Interviewer: How does a binder grip helices that mix acidic side chains with aromatic rings? That is the problem posed by this site on a Ryr domain-containing protein, named for the ryanodine receptor.

The target: MNQNIELIAKVCHSVNKAYCESINDFSQVDWEDAPEWQVDSAINGVKYHLENDVTPEQSHESWLKQKLEEGWVYGKEKDAELKTHPCIMRYDELPKRQQAKDKLFKSVVDSFKGQQHV

The starting nanobody: QVQLQESGGGLVQAGGSLRLSCAKSGRPIILIAMGWFRQAPGKEREFVAAIGWNSGRTNYADSVKGRFTILRDKGMNTAYLQMNSLEPEDTAVYYCAAIADFRGFEGAYDFWGQGTQVTVSS

Modelled complex:
Amino acid sequence: MNQNIELIAKVCHSVNKAYCESINDFSQVDWEDAPEWQVDSAINGVKYHLENDVTPEQSHESWLKQKLEEGWVYGKEKDAELKTHPCIMRYDELPKRQQAKDKLFKSVVDSFKGQQHV
Amino acid sequence: QVQLQESGGGLVQAGGSLRLSCAKSGRPIILIAMGWFRQAPGKEREFVAAIGWNSGRTNYADSVKGRFTILRDKGMNTAYLQMNSLEPEDTAVYYCAAIADFRGFEGAYDFWGQGTQVTVSS
């Protein structure tokens, strides 16, 4: 596969930042200033969607199943000691802004998949 | 179960060096990042350093930049913290932590070690 995974991840990050700003969330920094966990999370997300053809709902439900098996429950804050996480819920119950971010991420990755088939 | 085990702590004179290790064991997971935090008596736990598991991008607290180096060995599932030019104010319990959460959009760590004591004598 002749894709630049880091380039795709950078695009995903930039799109997410622009979306956040459209809803008055100015918390995201430029890719060059992004912390290591954010960069690696985007890279792994790109790899995941390049290697699999799953919807954002399917991805979330798979994550949710694993978390529930590990004993995680809903909580307003992520807390690894208490095993609470704000996204412990069905995909259709997630805030619309979170669903939008997930859909945008997959859409960006999918557009690069189309280019590789020419 | 995922486990993080720190080692390499101890007593060292100011100006000396120590190398901490953190080995991840237990069920296979996709690591996003590993990092080090520290907590001195009577103080809040503070960030020290982190490394992106695939990218290798590093991040350091200002107080340790230039003196500490974080490294990783992906084959051994181990992160290292090389601490040089140690000062008495570096005395703390050092904790290893890892992010494995695909939805880690807030940078919150999923797993924590038990900690290892580092004591820097003047």

Designer: It has to pair charges and hydrogen bonds while covering the rings. All structures and binding changes here are computed, not measured in a lab. Numbering runs sequentially along each chain, without an antibody scheme. Mutations are always in the binder, and each step is compared with the running best.

Interviewer: The first step is R57W with N59R. In CDR2, Arg57 hydrogen-bonds to the backbone of target Trp31 and Ala34 and rests on Glu36 and Val39, while Asn59 grazes Glu36. Does the pair compromise recognition?

Designer: Yes, predicted recognition suffers badly, and no reliable pose emerges. Tryptophan probably cannot replace arginine's charge and hydrogen bonds, though either mutation could be responsible.

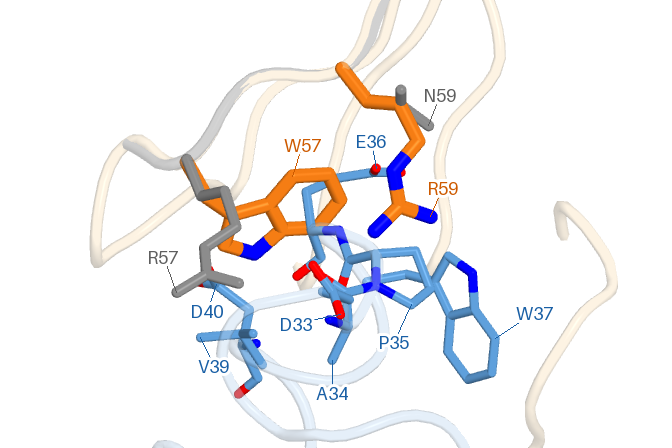
R57W and N59R laid onto the earlier pose near target Ala34 and Glu36, with old side chains gray, new ones orange and target residues blue. These views use one predicted model apiece and draw its polar contacts as dashes; some don't hold up in repeat predictions, and the text doesn't count them.

Interviewer: Ser55 hydrogen-bonds to target Asp40 through backbone and side chain, and Gly56 has no steady partner. After S55N and G56H, how well does it bind?

Designer: Probably far less well, with no dependable pose. Both add bulk, which this CDR2 turn may not accommodate.

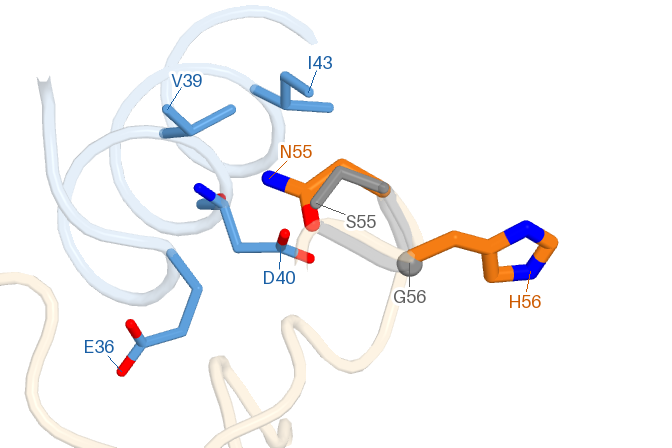
S55N and G56H laid onto the earlier pose beside target Asp40 and Ile43.

Interviewer: Asn54's backbone bonds to target Asp40, and Ile99 in CDR3 lies against target Trp37. Would I regret ordering N54Y with I99D?

Designer: No, predicted binding improves, making this the running best. Tyr54 keeps the backbone bond, covers target Ile43 and hydrogen-bonds to Asn2, while Asp99 hardly reaches Trp37. Binder Arg103 also gains a bond to target His60. The added ring plausibly helps, but neither mutation is tested alone.

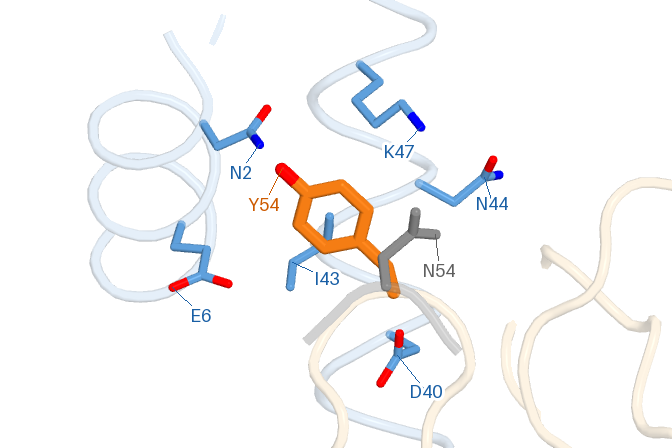
N54Y with target Asn2, Asp40 and Ile43.

Interviewer: Arg57 now bonds to the backbone of target Trp31, Glu32 and Ala34. Would you expect R57Y to help engagement?

Designer: No, it should hinder it severely, and the pose becomes uncertain. A neutral ring likely cannot match arginine's spread of hydrogen-bond donors or its attraction to this acidic stretch.

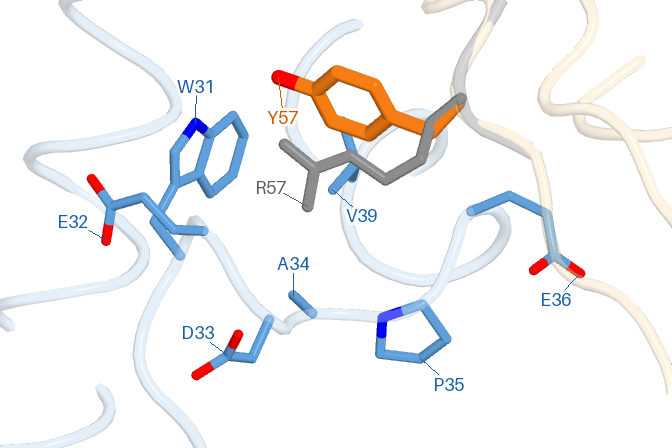
R57Y laid onto the earlier pose near target Trp31, Glu32 and Ala34.

Interviewer: Ala108 in CDR3 leans on target Lys78 and bonds to it through the backbone. What is the net effect of A108G?

Designer: A predicted gain, so it carries forward. The backbone bond stays, while binder Phe105 leaves target Lys78 and Pro86 and picks up Gln98. Glycine's flexibility may let the loop settle better.

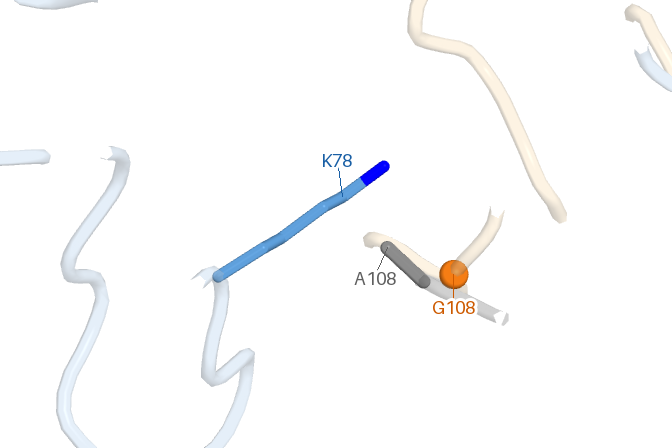
A108G beside target Lys78.

Interviewer: Next, S55N with F105L. Ser55 holds target Asp40, and binder Phe105 touches target His60, Trp63, His85, Cys87 and Gln98. Is recognition compromised?

Designer: Yes, heavily, in the prediction, and no convincing pose remains. Two contact regions change together, so the cause is unresolved.

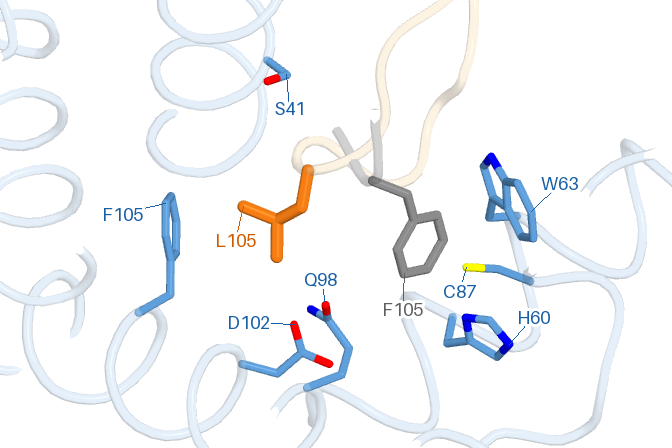
F105L laid onto the earlier pose near target His60, Trp63 and Cys87.

Interviewer: Arg103 in CDR3 forms a salt bridge with target Asp102, bonds to His60 and lies on Trp63. How well does R103S bind?

Designer: Probably much less well, without a trustworthy pose. Serine is short and neutral, so it presumably can neither span the ring nor pair with the acid.

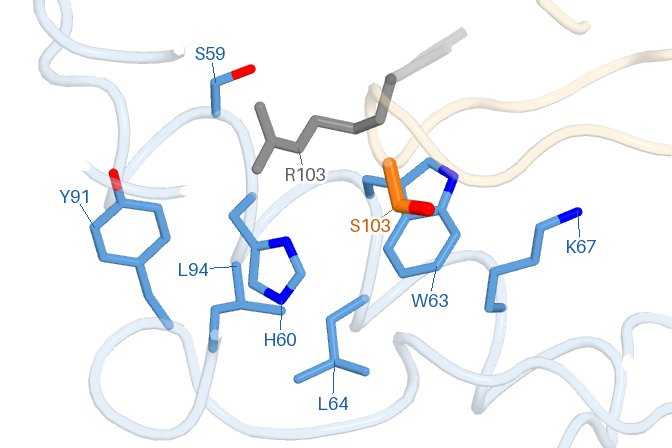
R103S laid onto the earlier pose near target His60 and Trp63.

Interviewer: Would I regret R103G with E106M, replacing that same arginine and a glutamate resting on target Pro86?

Designer: Probably; predicted binding falls sharply, with no settled pose. Losing the arginine could suffice, so this says little about methionine.

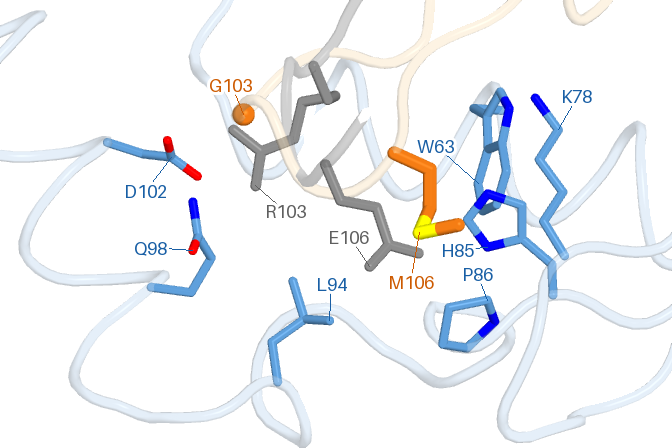
R103G and E106M with target Trp63, Pro86 and Asp102.

Interviewer: Would you expect S55D, replacing the hydroxyl bonded to target Asp40, to help?

Designer: No, it should hinder engagement greatly, and the model cannot place the binder reliably. A hydrogen-bond donor becomes a carboxylate, which likely repels Asp40.

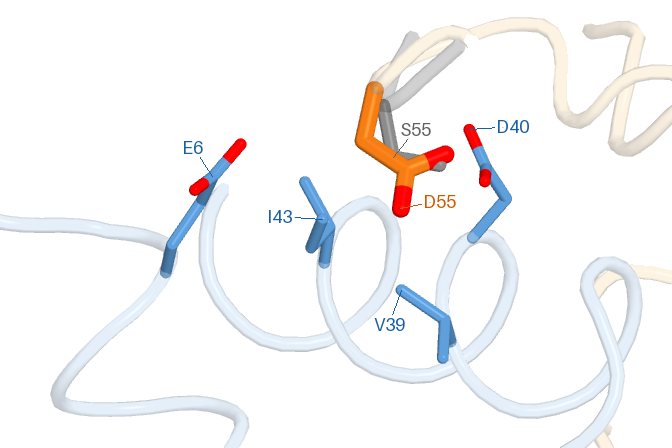
S55D laid onto the earlier pose beside target Asp40.

Interviewer: Ile30 in CDR1 brushes target Asn44, and Ala50 in CDR2 sits against target Glu36. What is the net effect of I30K with A50D?

Designer: A large predicted loss, with no credible pose. Asp50 might clash with Glu36's charge, though the lysine could contribute too.

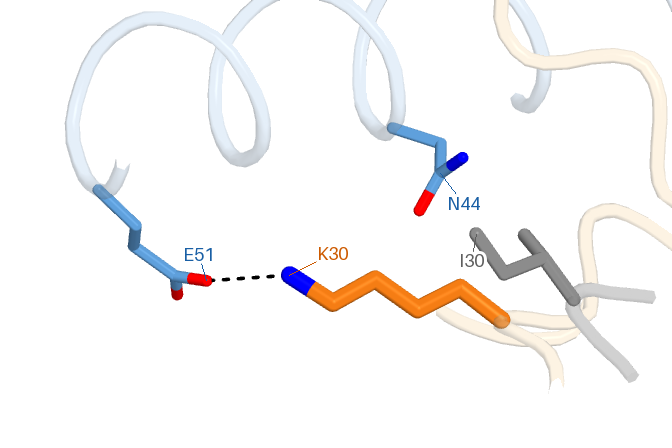
I30K with target Asn44 and Glu51.

Interviewer: Ile51 skims target Glu36, and Gly107 skims target Trp37 and Lys78. Do I51V and G107V compromise recognition?

Designer: Yes, the predicted drop is steep. Val51 has no steady partner, and Val107 gains packing on Trp37. Those contacts don't explain the loss, although a branched residue might strain CDR3.

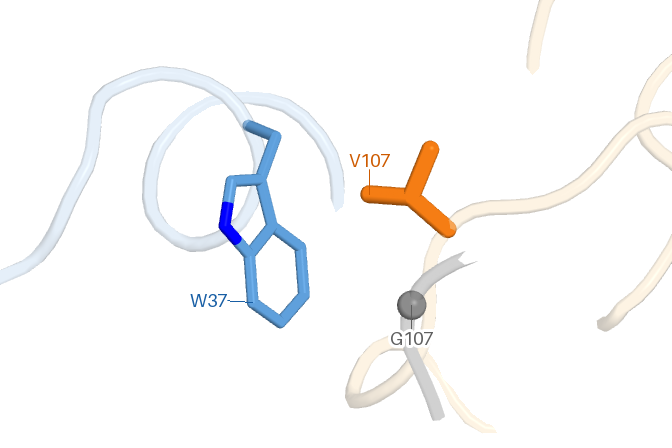
G107V beside target Trp37.

Interviewer: Binder Phe102 lies on target Trp63, and Gly104 only grazes target Trp37 and Ser41. After F102Q and G104V, how well does it bind?

Designer: Probably better, and this becomes the running best. Gln102 hydrogen-bonds to target Asn44, and Val104 meets the target's Phe105. The binder's own Phe105 now nestles among target His13, Asn16, Gln38, Ala42 and Phe105, its backbone bonded to Ser41. The loop seems to find a better fit, with the credit undivided between the mutations.

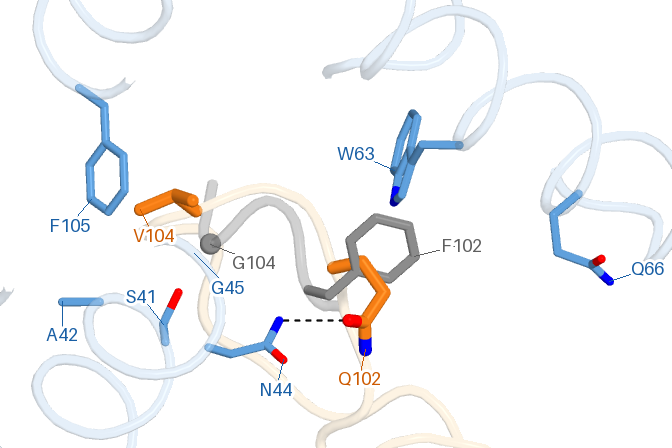
F102Q and G104V with target Ser41, Asn44, Trp63 and Phe105.

Interviewer: Would I regret F105H, replacing the binder ring in that pocket?

Designer: Not really; predicted binding is about the same, and the running best stays. Histidine touches less of the pocket but keeps target Asn16, Phe105 and the Ser41 bond. A smaller flat ring apparently suffices.

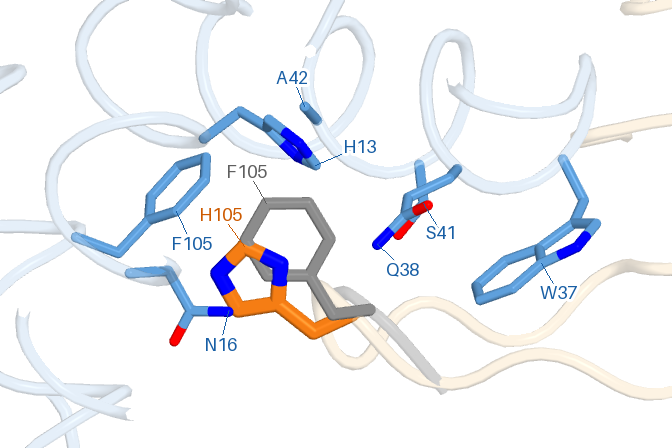
F105H among target His13, Asn16, Ser41 and Phe105.

Interviewer: Would you expect F105L with Y109F to help? The first changes that same ring, and Tyr109 lightly touches target Glu36, Lys78 and Ala80.

Designer: No, it should hinder engagement considerably. Leu105 keeps target Asn16 and Ser41 but loses the target's Phe105, Phe109 loses Glu36, and Gln102's bond to Asn44 disappears. Ring-to-ring contact may matter, although the missing tyrosine hydroxyl could too.

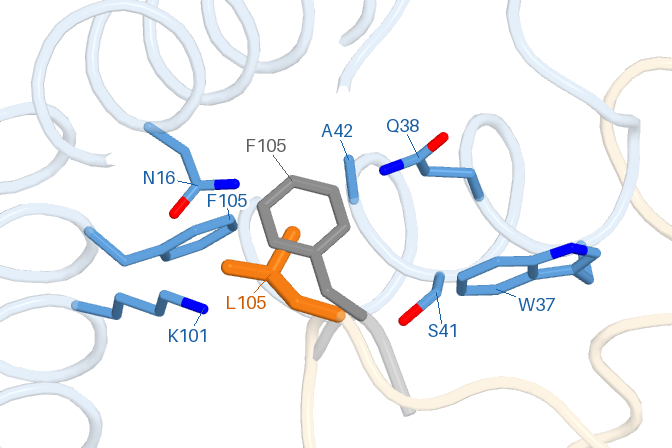
F105L near target Asn16, Ser41 and Phe105.

Interviewer: Arg103 still pairs with target Asp102 and now also touches Cys87 and Gln98. Asp110 forms salt bridges with target Lys67 and Lys78. What is the net effect of R103T with D110T?

Designer: A heavy predicted loss, and the pose is in doubt. Neutral threonines cannot make those salt bridges, which is the likely reason.

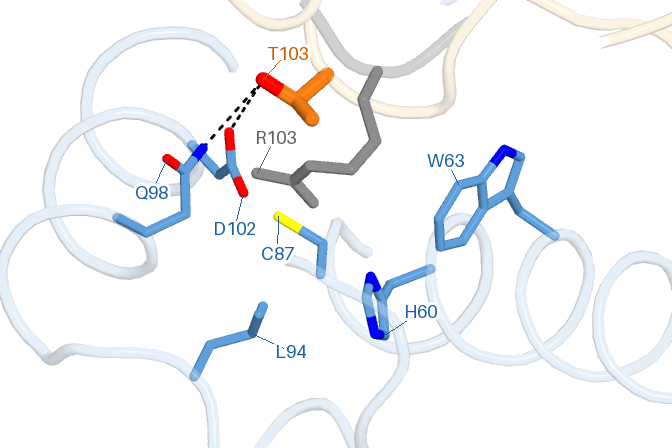
R103T with target His60, Trp63 and Asp102.

Interviewer: Does S55D with R103A, changing the partners of target Asp40 and Asp102, compromise recognition?

Designer: Yes, predicted recognition is far poorer, with no firm pose. Both acids presumably lose their side-chain partners, consistent with the earlier single mutations.

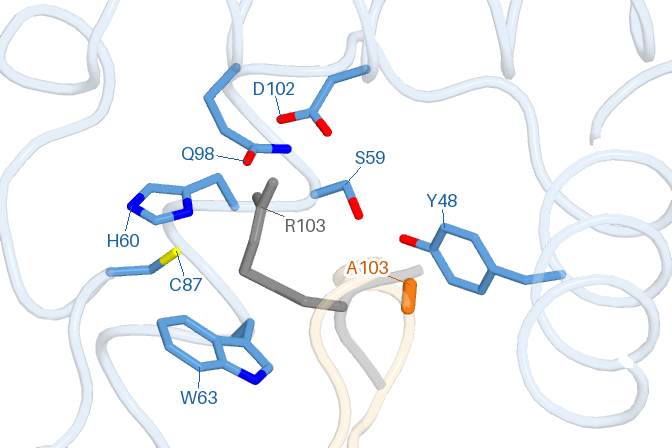
R103A laid onto the earlier pose near target His60, Trp63 and Asp102.

Interviewer: Ser55 still holds target Asp40, and Arg57 meets target Ala34, Glu36 and Val39. After S55T and R57Y, how well does it bind?

Designer: Probably far worse, with no clear placement. R57Y was costly alone, so threonine, which keeps a hydroxyl, cannot be judged.

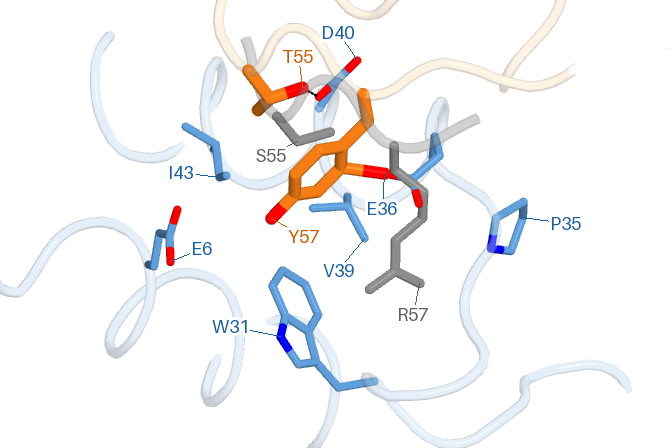
R57Y and S55T with target Glu36, Val39 and Asp40.

Interviewer: Gly52 sits just within reach of target Glu36 and Asp40, and Arg103 spans target Trp63 and Asp102. Would I regret G52K with R103L?

Designer: Probably; predicted binding gets much worse, and no pose is secure. Leucine cannot form the salt bridge, and lysine may be too bulky despite its suitable charge.

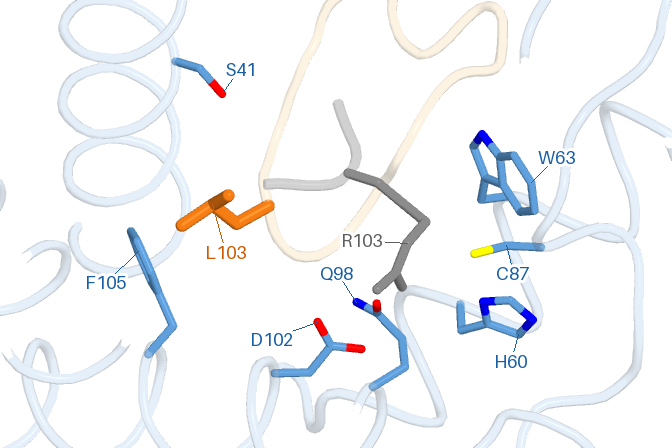
R103L with target His60, Trp63 and Asp102.

Interviewer: Which design comes out best overall?

Designer: The one carrying N54Y, I99D, F102Q, G104V and A108G, with a confidently modelled interface and much better predicted binding than the start.

Its sequence: QVQLQESGGGLVQAGGSLRLSCAKSGRPIILIAMGWFRQAPGKEREFVAAIGWYSGRTNYADSVKGRFTILRDKGMNTAYLQMNSLEPEDTAVYYCAADADQRVFEGGYDFWGQGTQVTVSS

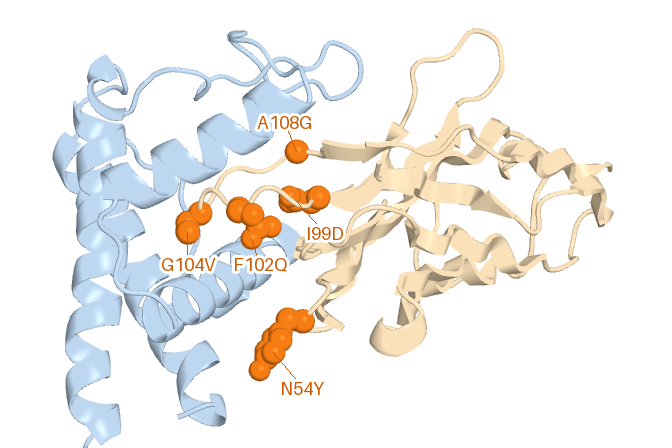
The final complex, with the target pale blue, the binder pale orange and side chains that differ from the start as orange spheres.

Interviewer: So what does this target want from a binder?

Designer: In CDR2, the predictions favor Arg57 against the target's Ala34 backbone and Glu36, and a small donor, Ser55, at target Asp40. In CDR3, they favor Arg103 reaching past target Trp63 to Asp102, a flat ring at 105 against the target's Phe105, and flexible Gly108. Single mutations support each of these.

Less directly supported are Tyr54 over target Ile43, Gln102 at target Asn44 with Val104 nearby, and Asp101 and Asp110 facing target lysines. The predictions argue against replacing Arg57 or Arg103, or putting an acid at 55. More tentatively, they discourage an acid at 50, leucine at 105 and added bulk at glycines 52, 56 and 107.